# Shaping a nanobody against the immunity protein Imm1

The target was Imm1, an immunity protein from *Actinoplanes*, and the sequence used may represent just one domain. Its binding site spanned several strands and their neighboring loops, mixing hydrophobic side chains with polar and charged ones.

Target sequence: MSSWHFAHESGPVTGEGAVTHLRERVAAGELETWLRHDDGRMLGVVTNGNRAMVMAMDEFGDPSRHAVDPDANGEESGYRLSNGQVDRYDNRDTIPLGTALDVVRELIDHGRWPAEVAWQDDRN

Starting nanobody: DVQLQASGGGSVQAGGSLRLSCVASQNLSSPYAVGWYRQVPGSQRERVALIVSDYIDYAGSVEGRFTISRDNAKNSIYLQMNNLKPEDSAVYYCRAARRKSYWGQGTQVTVSS

Predicted starting complex, target first:
């Protein structure tokens, strides 16, 4: 089976292992995390500790989708990127952090998205 | 919208080098995925090199010969192409992506035997 890795690591991860590592990264203030698949797909998770922007790229590096929360209003800041820049996102373009961790777990363990999470198609 | 301008293509004999440049209308640092792609007429566009955050990936056919880099102060990405081969001949495109893809205009690279 194909496997997922954190971008800088060669060892594949399980869903539980990835979730644990993501929590450790957030606790250490590392709020932007990328995972890569052996086939070239990537998943980005940028959190402010409360919510996360979860974005997927296909095997060619093209945006494919991002998770959305259609009923959410407002925006939040505090999405600190690895270069120190702090982003702000509309809440409808993010999901609760716990839900983002469930997305990561389900994708890695089962190759699918949780049914209850809505997605915006980002393909041109 | 992000606007990208690619340059640096040209003709070179096999074994030679070229450096491609791509200037963006804004900062392309993380979380933008930035990269170089190439296309030969009649074929699908293929990924050559990609940077996401500080992770870099190369197509196997160019690994060891090409180097992608980024200069955030100049809003630029580069592709240093060494030991060029005729099969590297293509139109090269730079690209930046986050939730949308933005493409530069192509720059032709022609490598003669």
């Amino acid at each position: 089976m194909s496997s997922w890795h954190f971008a800088h690591e060669s060892g594949p991860v399980t869903g539980e292992g990835a979730v644990t590592h993501l929590r450790e990264r957030v606790a250490a203030g590392e709020l932007e995390t990328w995972l890569r698949h052996d086939d070239g797909r990537m998943l980005g998770v940028v959190t402010n500790g409360n919510r996360a922007m979860v974005m997927a790229m296909d095997e060619f590096g093209d945006p494919s989708r991002h998770a959305v929360d259609p009923d959410a209003n407002g925006e939040e800041s505090g999405y600190r990127l690895s270069n120190g820049q702090v982003d702000r996102y509309d809440n409808r373009d993010t999901i609760p952090l716990g839900t983002a961790l469930d997305v990561v777990r389900e994708l890695i363990d089962h190759g699918r998205w949780p049914a209850e999470v809505a997605w915006q198609d980002d393909r041109n | 919208d992000v606007q990208l301008q690619a340059s640096g293509g040209g003709s070179v004999q096999a074994g030679g080098s070229l450096r491609l440049s791509c200037v963006a209308s804004q900062n392309l640092s993380s979380p933008y995925a930035v990269g170089w792609y190439r296309q030969v007429p009649g074929s699908q566009r293929e990924r050559v090199a990609l940077i996401v955050s500080d992770y870099i990936d190369y197509a196997g056919s160019v690994e060891g010969r090409f180097t992608i880099s980024r200069d955030n102060a100049k809003n630029s990405i580069y592709l240093q192409m060494n030991n060029l081969k005729p099969e590297d001949s293509a139109v090269y495109y730079c690209r930046a992506a986050r939730r949308k893809s933005y493409w530069g205009q192509g720059t032709q690279v022609t490598v003669s035997s």

All structures and outcomes were computed, so every effect on binding is a prediction rather than a measurement. Residues are numbered sequentially along each chain, without an antibody numbering scheme. Each design was made from, and compared with, the working design: the best so far, initially the starting nanobody.

## Design 1: R98I

R98I, in CDR3, left the modelled interface about as good as before. Arginine had formed a salt bridge with target D87 and a hydrogen bond with target Y89, whereas isoleucine only grazed target M55 and P63. The polar pairings thus seemed dispensable, perhaps because water competes well for such groups. The mutation was not kept.

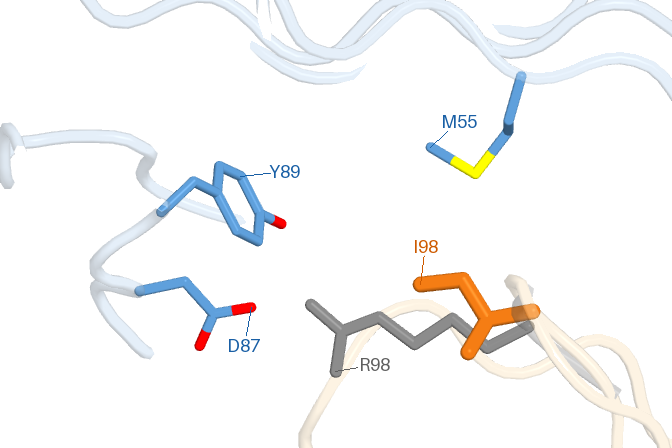
R98I is shown near target M55, D87 and Y89, with the old side chain gray, the new one orange and target residues blue, as in all close-ups. Throughout, dashed lines are the polar contacts of just the one model drawn; the text counts only contacts that most of the models share.

## Design 2: Y55G

The CDR2 mutation Y55G gave a poorer predicted binder and was discarded. Tyrosine had rested against target A7, R36 and M42, but glycine, lacking a side chain, scarcely reached R36. Neighboring binder D54 also lost its hydrogen bond to target H8. The ring probably both covered this patch and steadied the loop.

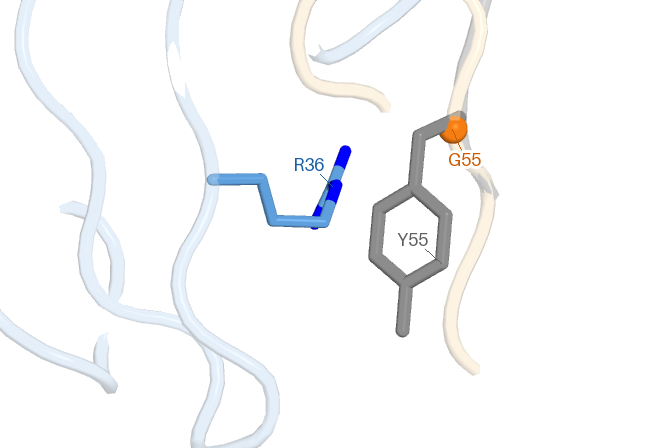
Y55G is shown near target R36, with the old binder superimposed on the new pose.

## Design 3: Y55R+R95K

With Y55R in CDR2 and R95K in CDR3, the modelled interface deteriorated. Binder R55 left the tyrosine's patch and merely brushed target D39 and G40. Binder K95 preserved arginine's salt bridge with target D62, but not its hydrogen bond to the target G61 backbone. Hydrogen bonds from binder S30, R47 and D54 also disappeared. This design alone could not apportion the blame, and the pair was dropped.

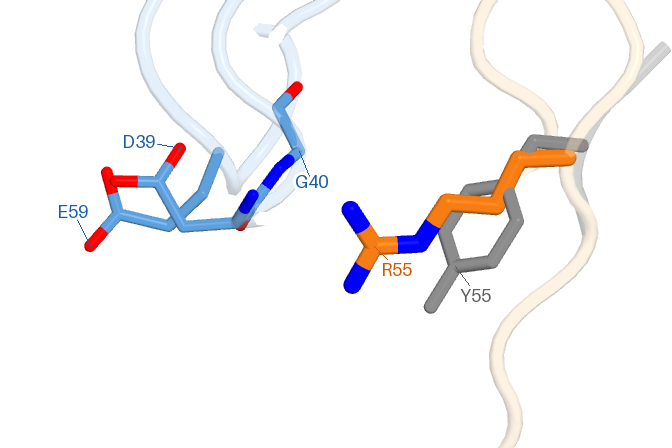
Y55R is shown with target D39, G40 and E59, the old binder overlaid on the new pose.

## Design 4: V52R

V52R, in CDR2, was expected to hurt binding severely and was rejected. Valine had nestled against target W34 and M42. Arginine retained M42 but lost W34, reaching instead for the backbone of target G40 and E59. Meanwhile, binder Y55 came away from target A7 and M42, and binder R47 lost its bond to target E59. A long, charged side chain apparently fitted this hydrophobic spot badly and unsettled its neighbors.

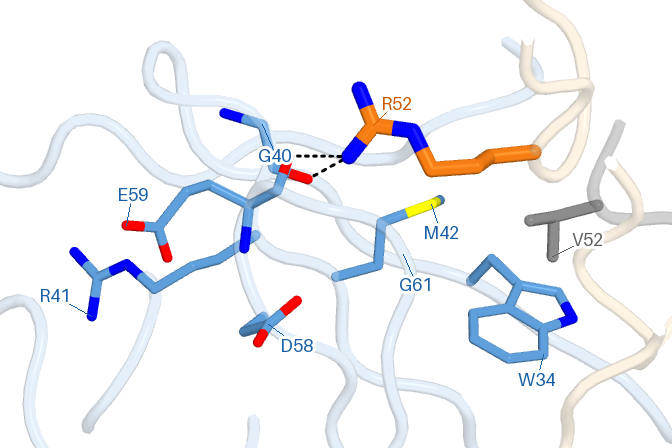
V52R is shown among target residues including W34, G40, M42 and E59.

## Design 5: S29Q+R98L

Combining S29Q in CDR1 with R98L in CDR3 was predicted to be harmless but no help. Glutamine reproduced serine's packing and hydrogen bond with target N83. Leucine gave up arginine's links to target D87 and Y89 without finding a stable partner, again suggesting that they mattered little. Elsewhere, binder R45 met target F60 and binder S53 bonded to target S82. The working design stayed unchanged.

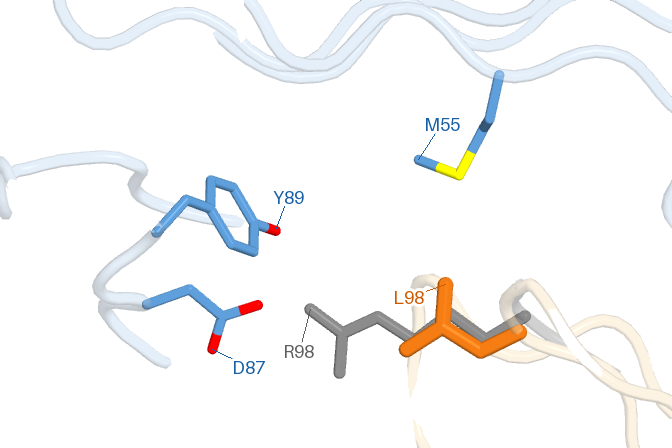
R98L is shown beside target M55, D87 and Y89.

## Design 6: D54F

D54F, in CDR2, was predicted to be harmful and was not retained. Phenylalanine still lay against target H8 but could not replace aspartate's hydrogen bond to it. Farther away, binder R47 and R98 lost hydrogen bonds to target E59 and Y89, respectively. A bulky, nonpolar ring here may have disturbed how the nanobody sat.

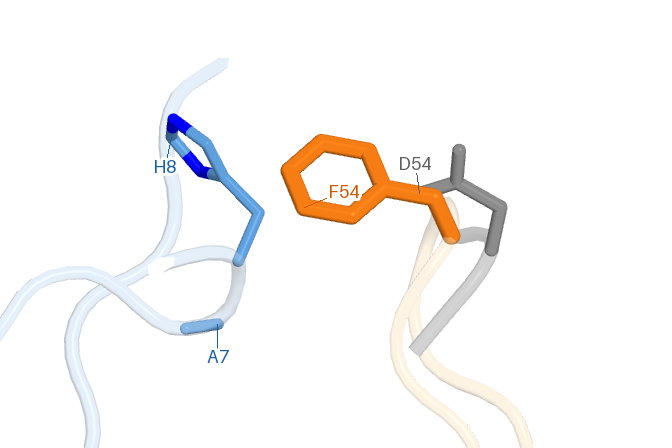
D54F is shown next to target A7 and H8.

## Design 7: R95K

R95K by itself improved the modelled interface and entered the working design. Lysine kept the salt bridge with target D62 and the hydrogen bond to the target G61 backbone, gave up packing on D62, and added a bond to the target F60 backbone. Its compact charged tip may have suited this loop's oxygen atoms better than arginine's broad one. In hindsight, Y55R was the likelier source of trouble in design 3.

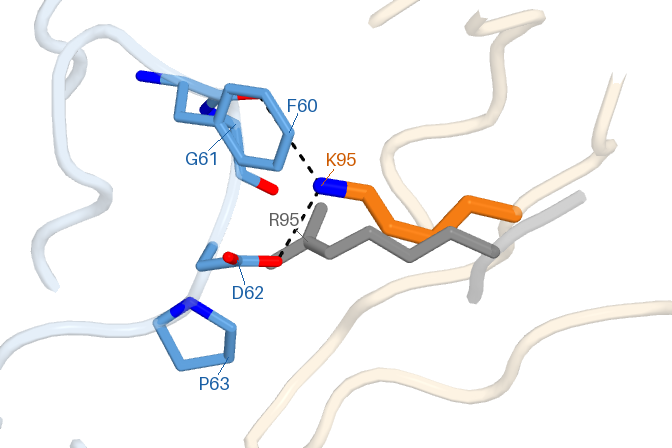
R95K is shown against target F60, G61, D62 and P63.

## Design 8: A97W

The CDR3 mutation A97W yielded neither a better nor a poorer predicted binder. Alanine had touched target P63, and tryptophan extended that contact to target W34, M55 and M57. In CDR1, binder Y32 engaged target M55, L81 and Y89, but binder S29 lost its hydrogen bond to target N83 and binder P31 left target L81. Gains and losses may have cancelled, and alanine remained.

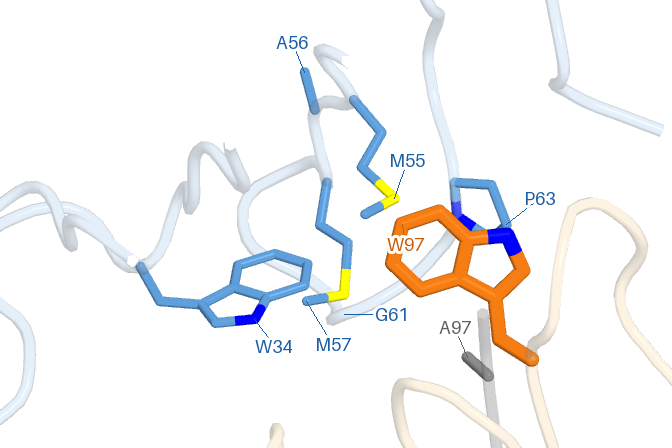
A97W is shown among target residues including W34, M55, M57 and P63.

## Design 9: K100W

After K100W in CDR3, the modelled interface deteriorated, so lysine stayed. Lysine had hardly touched target P63, and tryptophan only skimmed target P63 and N124. These contacts did not explain the decline.

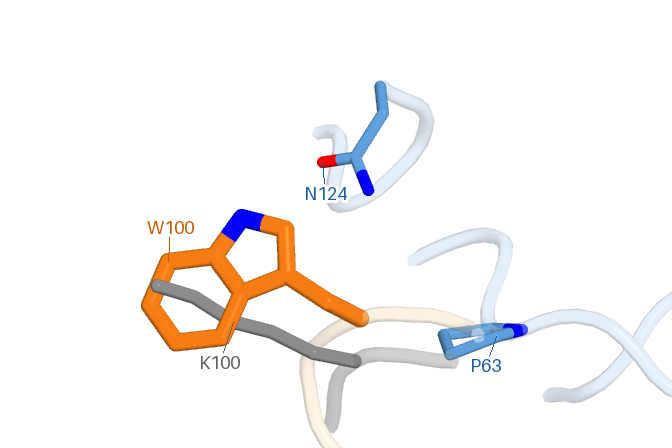
K100W is shown near target P63 and N124.

## Design 10: K95H+S101V

The CDR3 pair K95H+S101V produced a much poorer predicted binder and was discarded. Histidine, shorter and usually uncharged, lost lysine's salt bridge with target D62 and its bonds to the target F60 and G61 backbone. Valine lacked the hydroxyl through which serine had bonded to target D62. Binder R47 and W103 also lost their hold on target E59 and F60, respectively. Weakening the grip on this whole loop probably caused the drop, though neither mutation was isolated.

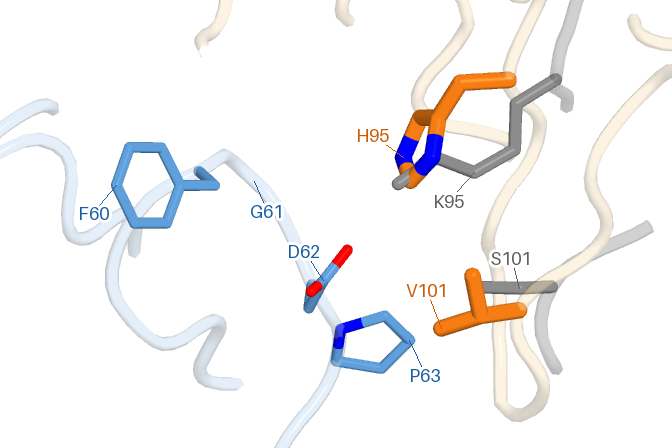
K95H+S101V is shown beside target F60, G61, D62 and P63.

## Design 11: P31G+Y55W

P31G in CDR1, together with Y55W in CDR2, was expected to hurt. Glycine retained only a trace of proline's packing on target M55 and L81, although binder S30 gained a bond to the target S82 backbone. Tryptophan held target R36 but lost tyrosine's contacts with target A7 and M42. Glycine's flexibility, the larger ring's fit, or both could have been responsible. Neither was carried forward.

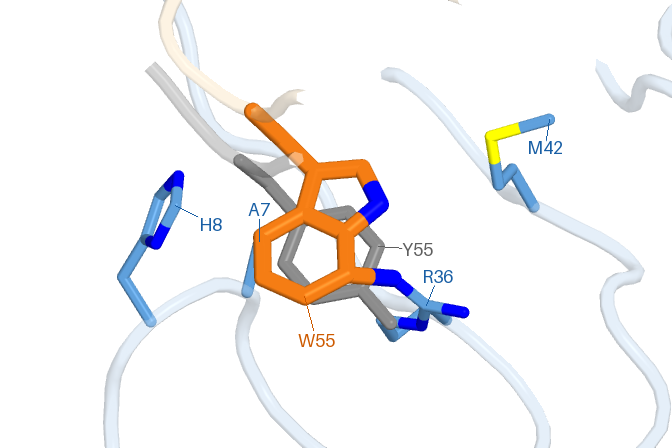
Y55W is shown with target A7, H8, R36 and M42.

## Design 12: P31A

P31A made a better predicted binder and joined R95K in the working design. Alanine had no lasting contact to replace proline's packing on target M55 and L81, so the benefit was probably indirect. Binder N27 gained a hydrogen bond to target Q85, binder Y32 settled against target W34, and binder S29 now bonded to target N83 through a backbone hydrogen bond. Removing proline's constraint may have let CDR1 reseat itself, while alanine remained less flexible than glycine.

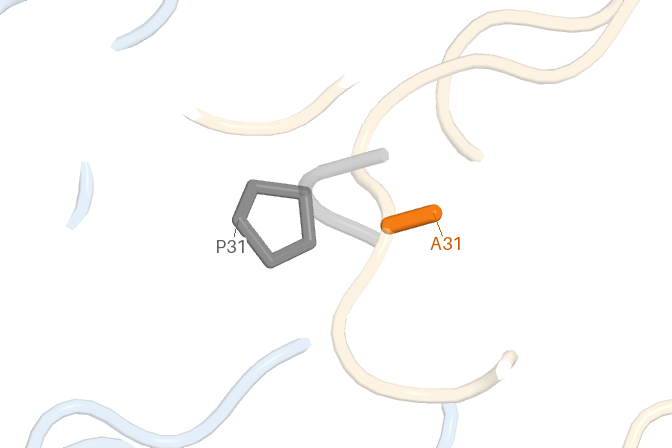
P31A is shown with the old binder superimposed on the new pose and no target residue close enough to draw.

## Design 13: Y32R

Y32R, in CDR1, was expected neither to help nor to hurt, and was not adopted. Like tyrosine, arginine packed against target W34 and M55 and hydrogen-bonded to target Y89, but it lost target L81. It formed a salt bridge with target D87 while binder R98 lost its own, and binder N27 released target Q85. The new charge apparently just exchanged one pairing for another.

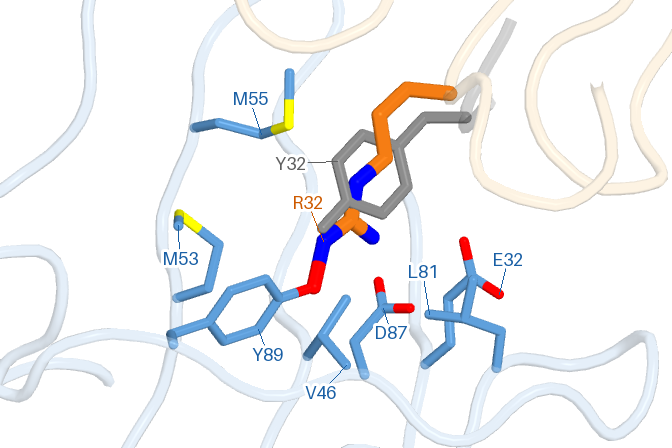
Y32R is shown among target residues including M55, L81, D87 and Y89.

## Design 14: Y32H+R99F

Y32H in CDR1 plus R99F in CDR3 was predicted to be helpful, and both entered the working design. Histidine kept tyrosine's packing on target W34 and M55 and added target M53, while giving up target L81 and Y89. Phenylalanine traded arginine's hydrogen bond to target H66 and salt bridge with target D93 for packing against target M53, H66, Y89 and D93. Binder S30 bonded to target D87 as binder R98 let go of it. The rings plausibly covered this methionine-rich, aromatic surface better, but the credit could not be divided.

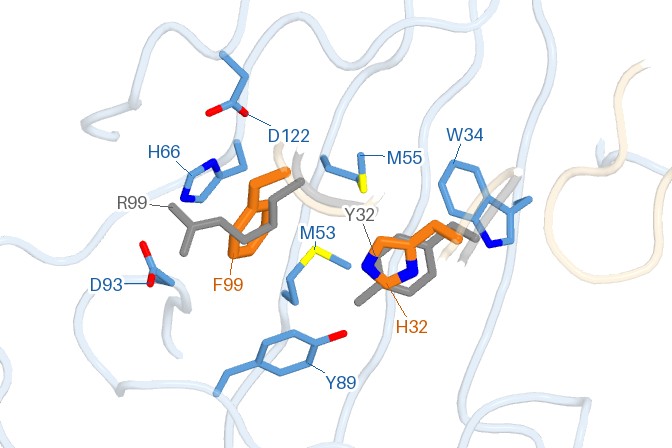
Y32H+R99F is shown with target residues including W34, M53, M55, H66, Y89 and D93.

## Design 15: D54E+K100E

With D54E in CDR2 and K100E in CDR3, the modelled interface was essentially no better or worse. Binder E54 abandoned aspartate's contacts with target H8 and lay against target S82, while binder E100, like lysine, barely reached target P63. Binder H32 gained a bond to target Y89, and binder S30 lost its bond to target D87. The H8 hydrogen bond therefore seemed nonessential, and its loss alone was unlikely to explain design 6. Neither mutation was kept.

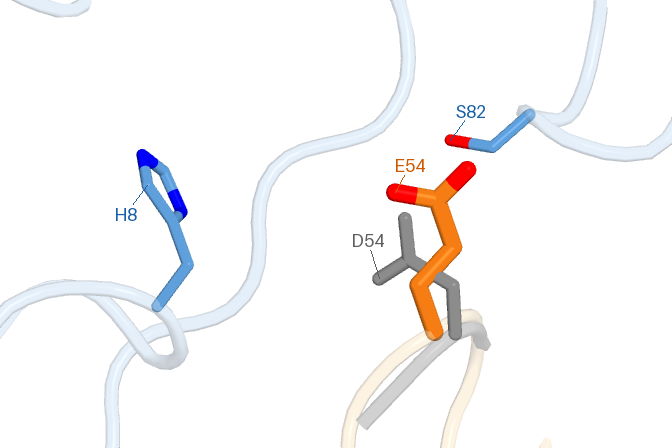
D54E is shown with target H8 and S82.

## Design 16: S53A+K95R

S53A in CDR2, combined with the CDR3 reversion K95R, was predicted to be harmful and was rejected. Alanine lost serine's hydrogen bond to target E32 and most of its contact with target W34. Arginine bonded to target G61 and D62 just as lysine did, lysine's bond to target F60 having already lapsed. Binder R98 regained target D87, while binder N27 lost target Q85. Both the missing hydroxyl and the preference for lysine seen in design 7 could have contributed.

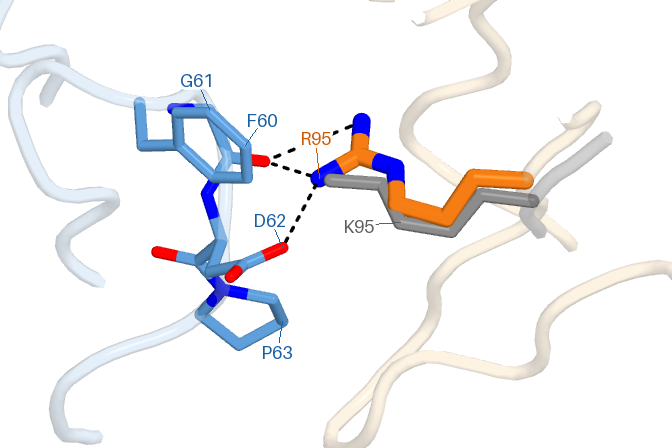
K95R is shown against target F60, G61, D62 and P63.

## The best design

Design 14 was the best overall, carrying P31A+Y32H+R95K+R99F. It was a far better predicted binder than the starting nanobody, and its interface was modelled with confidence.

Final sequence: DVQLQASGGGSVQAGGSLRLSCVASQNLSSAHAVGWYRQVPGSQRERVALIVSDYIDYAGSVEGRFTISRDNAKNSIYLQMNNLKPEDSAVYYCKAARFKSYWGQGTQVTVSS

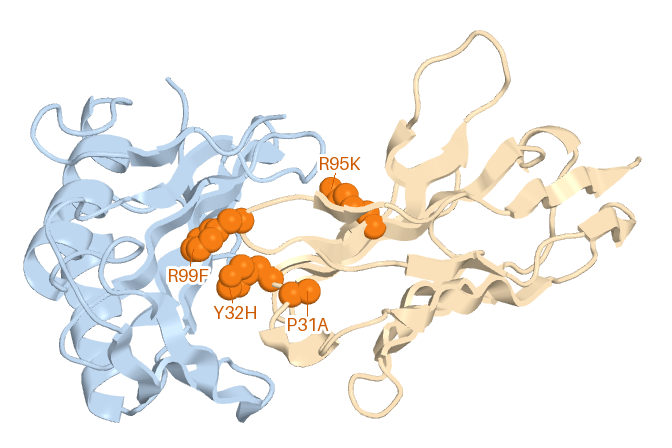
The final complex is shown with the target pale blue, the binder pale orange and the side chains that differ from the start as orange spheres.

## What this target wants from a binder

The predictions favored close coverage of the target's methionines and aromatic residues. A compact hydrophobic valine at binder position 52 suited target W34, M42 and M57, while tyrosine at 55 fitted target A7, H8, R36 and M42. Binder H32 and F99, favored as a pair, extended the coverage across target M53, M55, H66 and Y89.

At the target loop from E59 to P63, the models preferred lysine at binder position 95, with binder S101 also bonding to target D62. Framework residues Y37, R45 and W103 packed around target F60, and framework R47 bonded to the target E59 backbone. Alanine was favored over proline at binder position 31, and small polar side chains at 53 and 54 appeared worth keeping.

The predictions argued against arginine at binder position 52, glycine at 55, phenylalanine at 54, tryptophan at 100, and removing the polar groups at 95 and 101 together. Arginine and tryptophan at 55 also fared poorly, though only alongside other mutations. Binder position 98 was tolerant, and neither extra bulk at 97 nor a new salt bridge from 32 brought a predicted gain.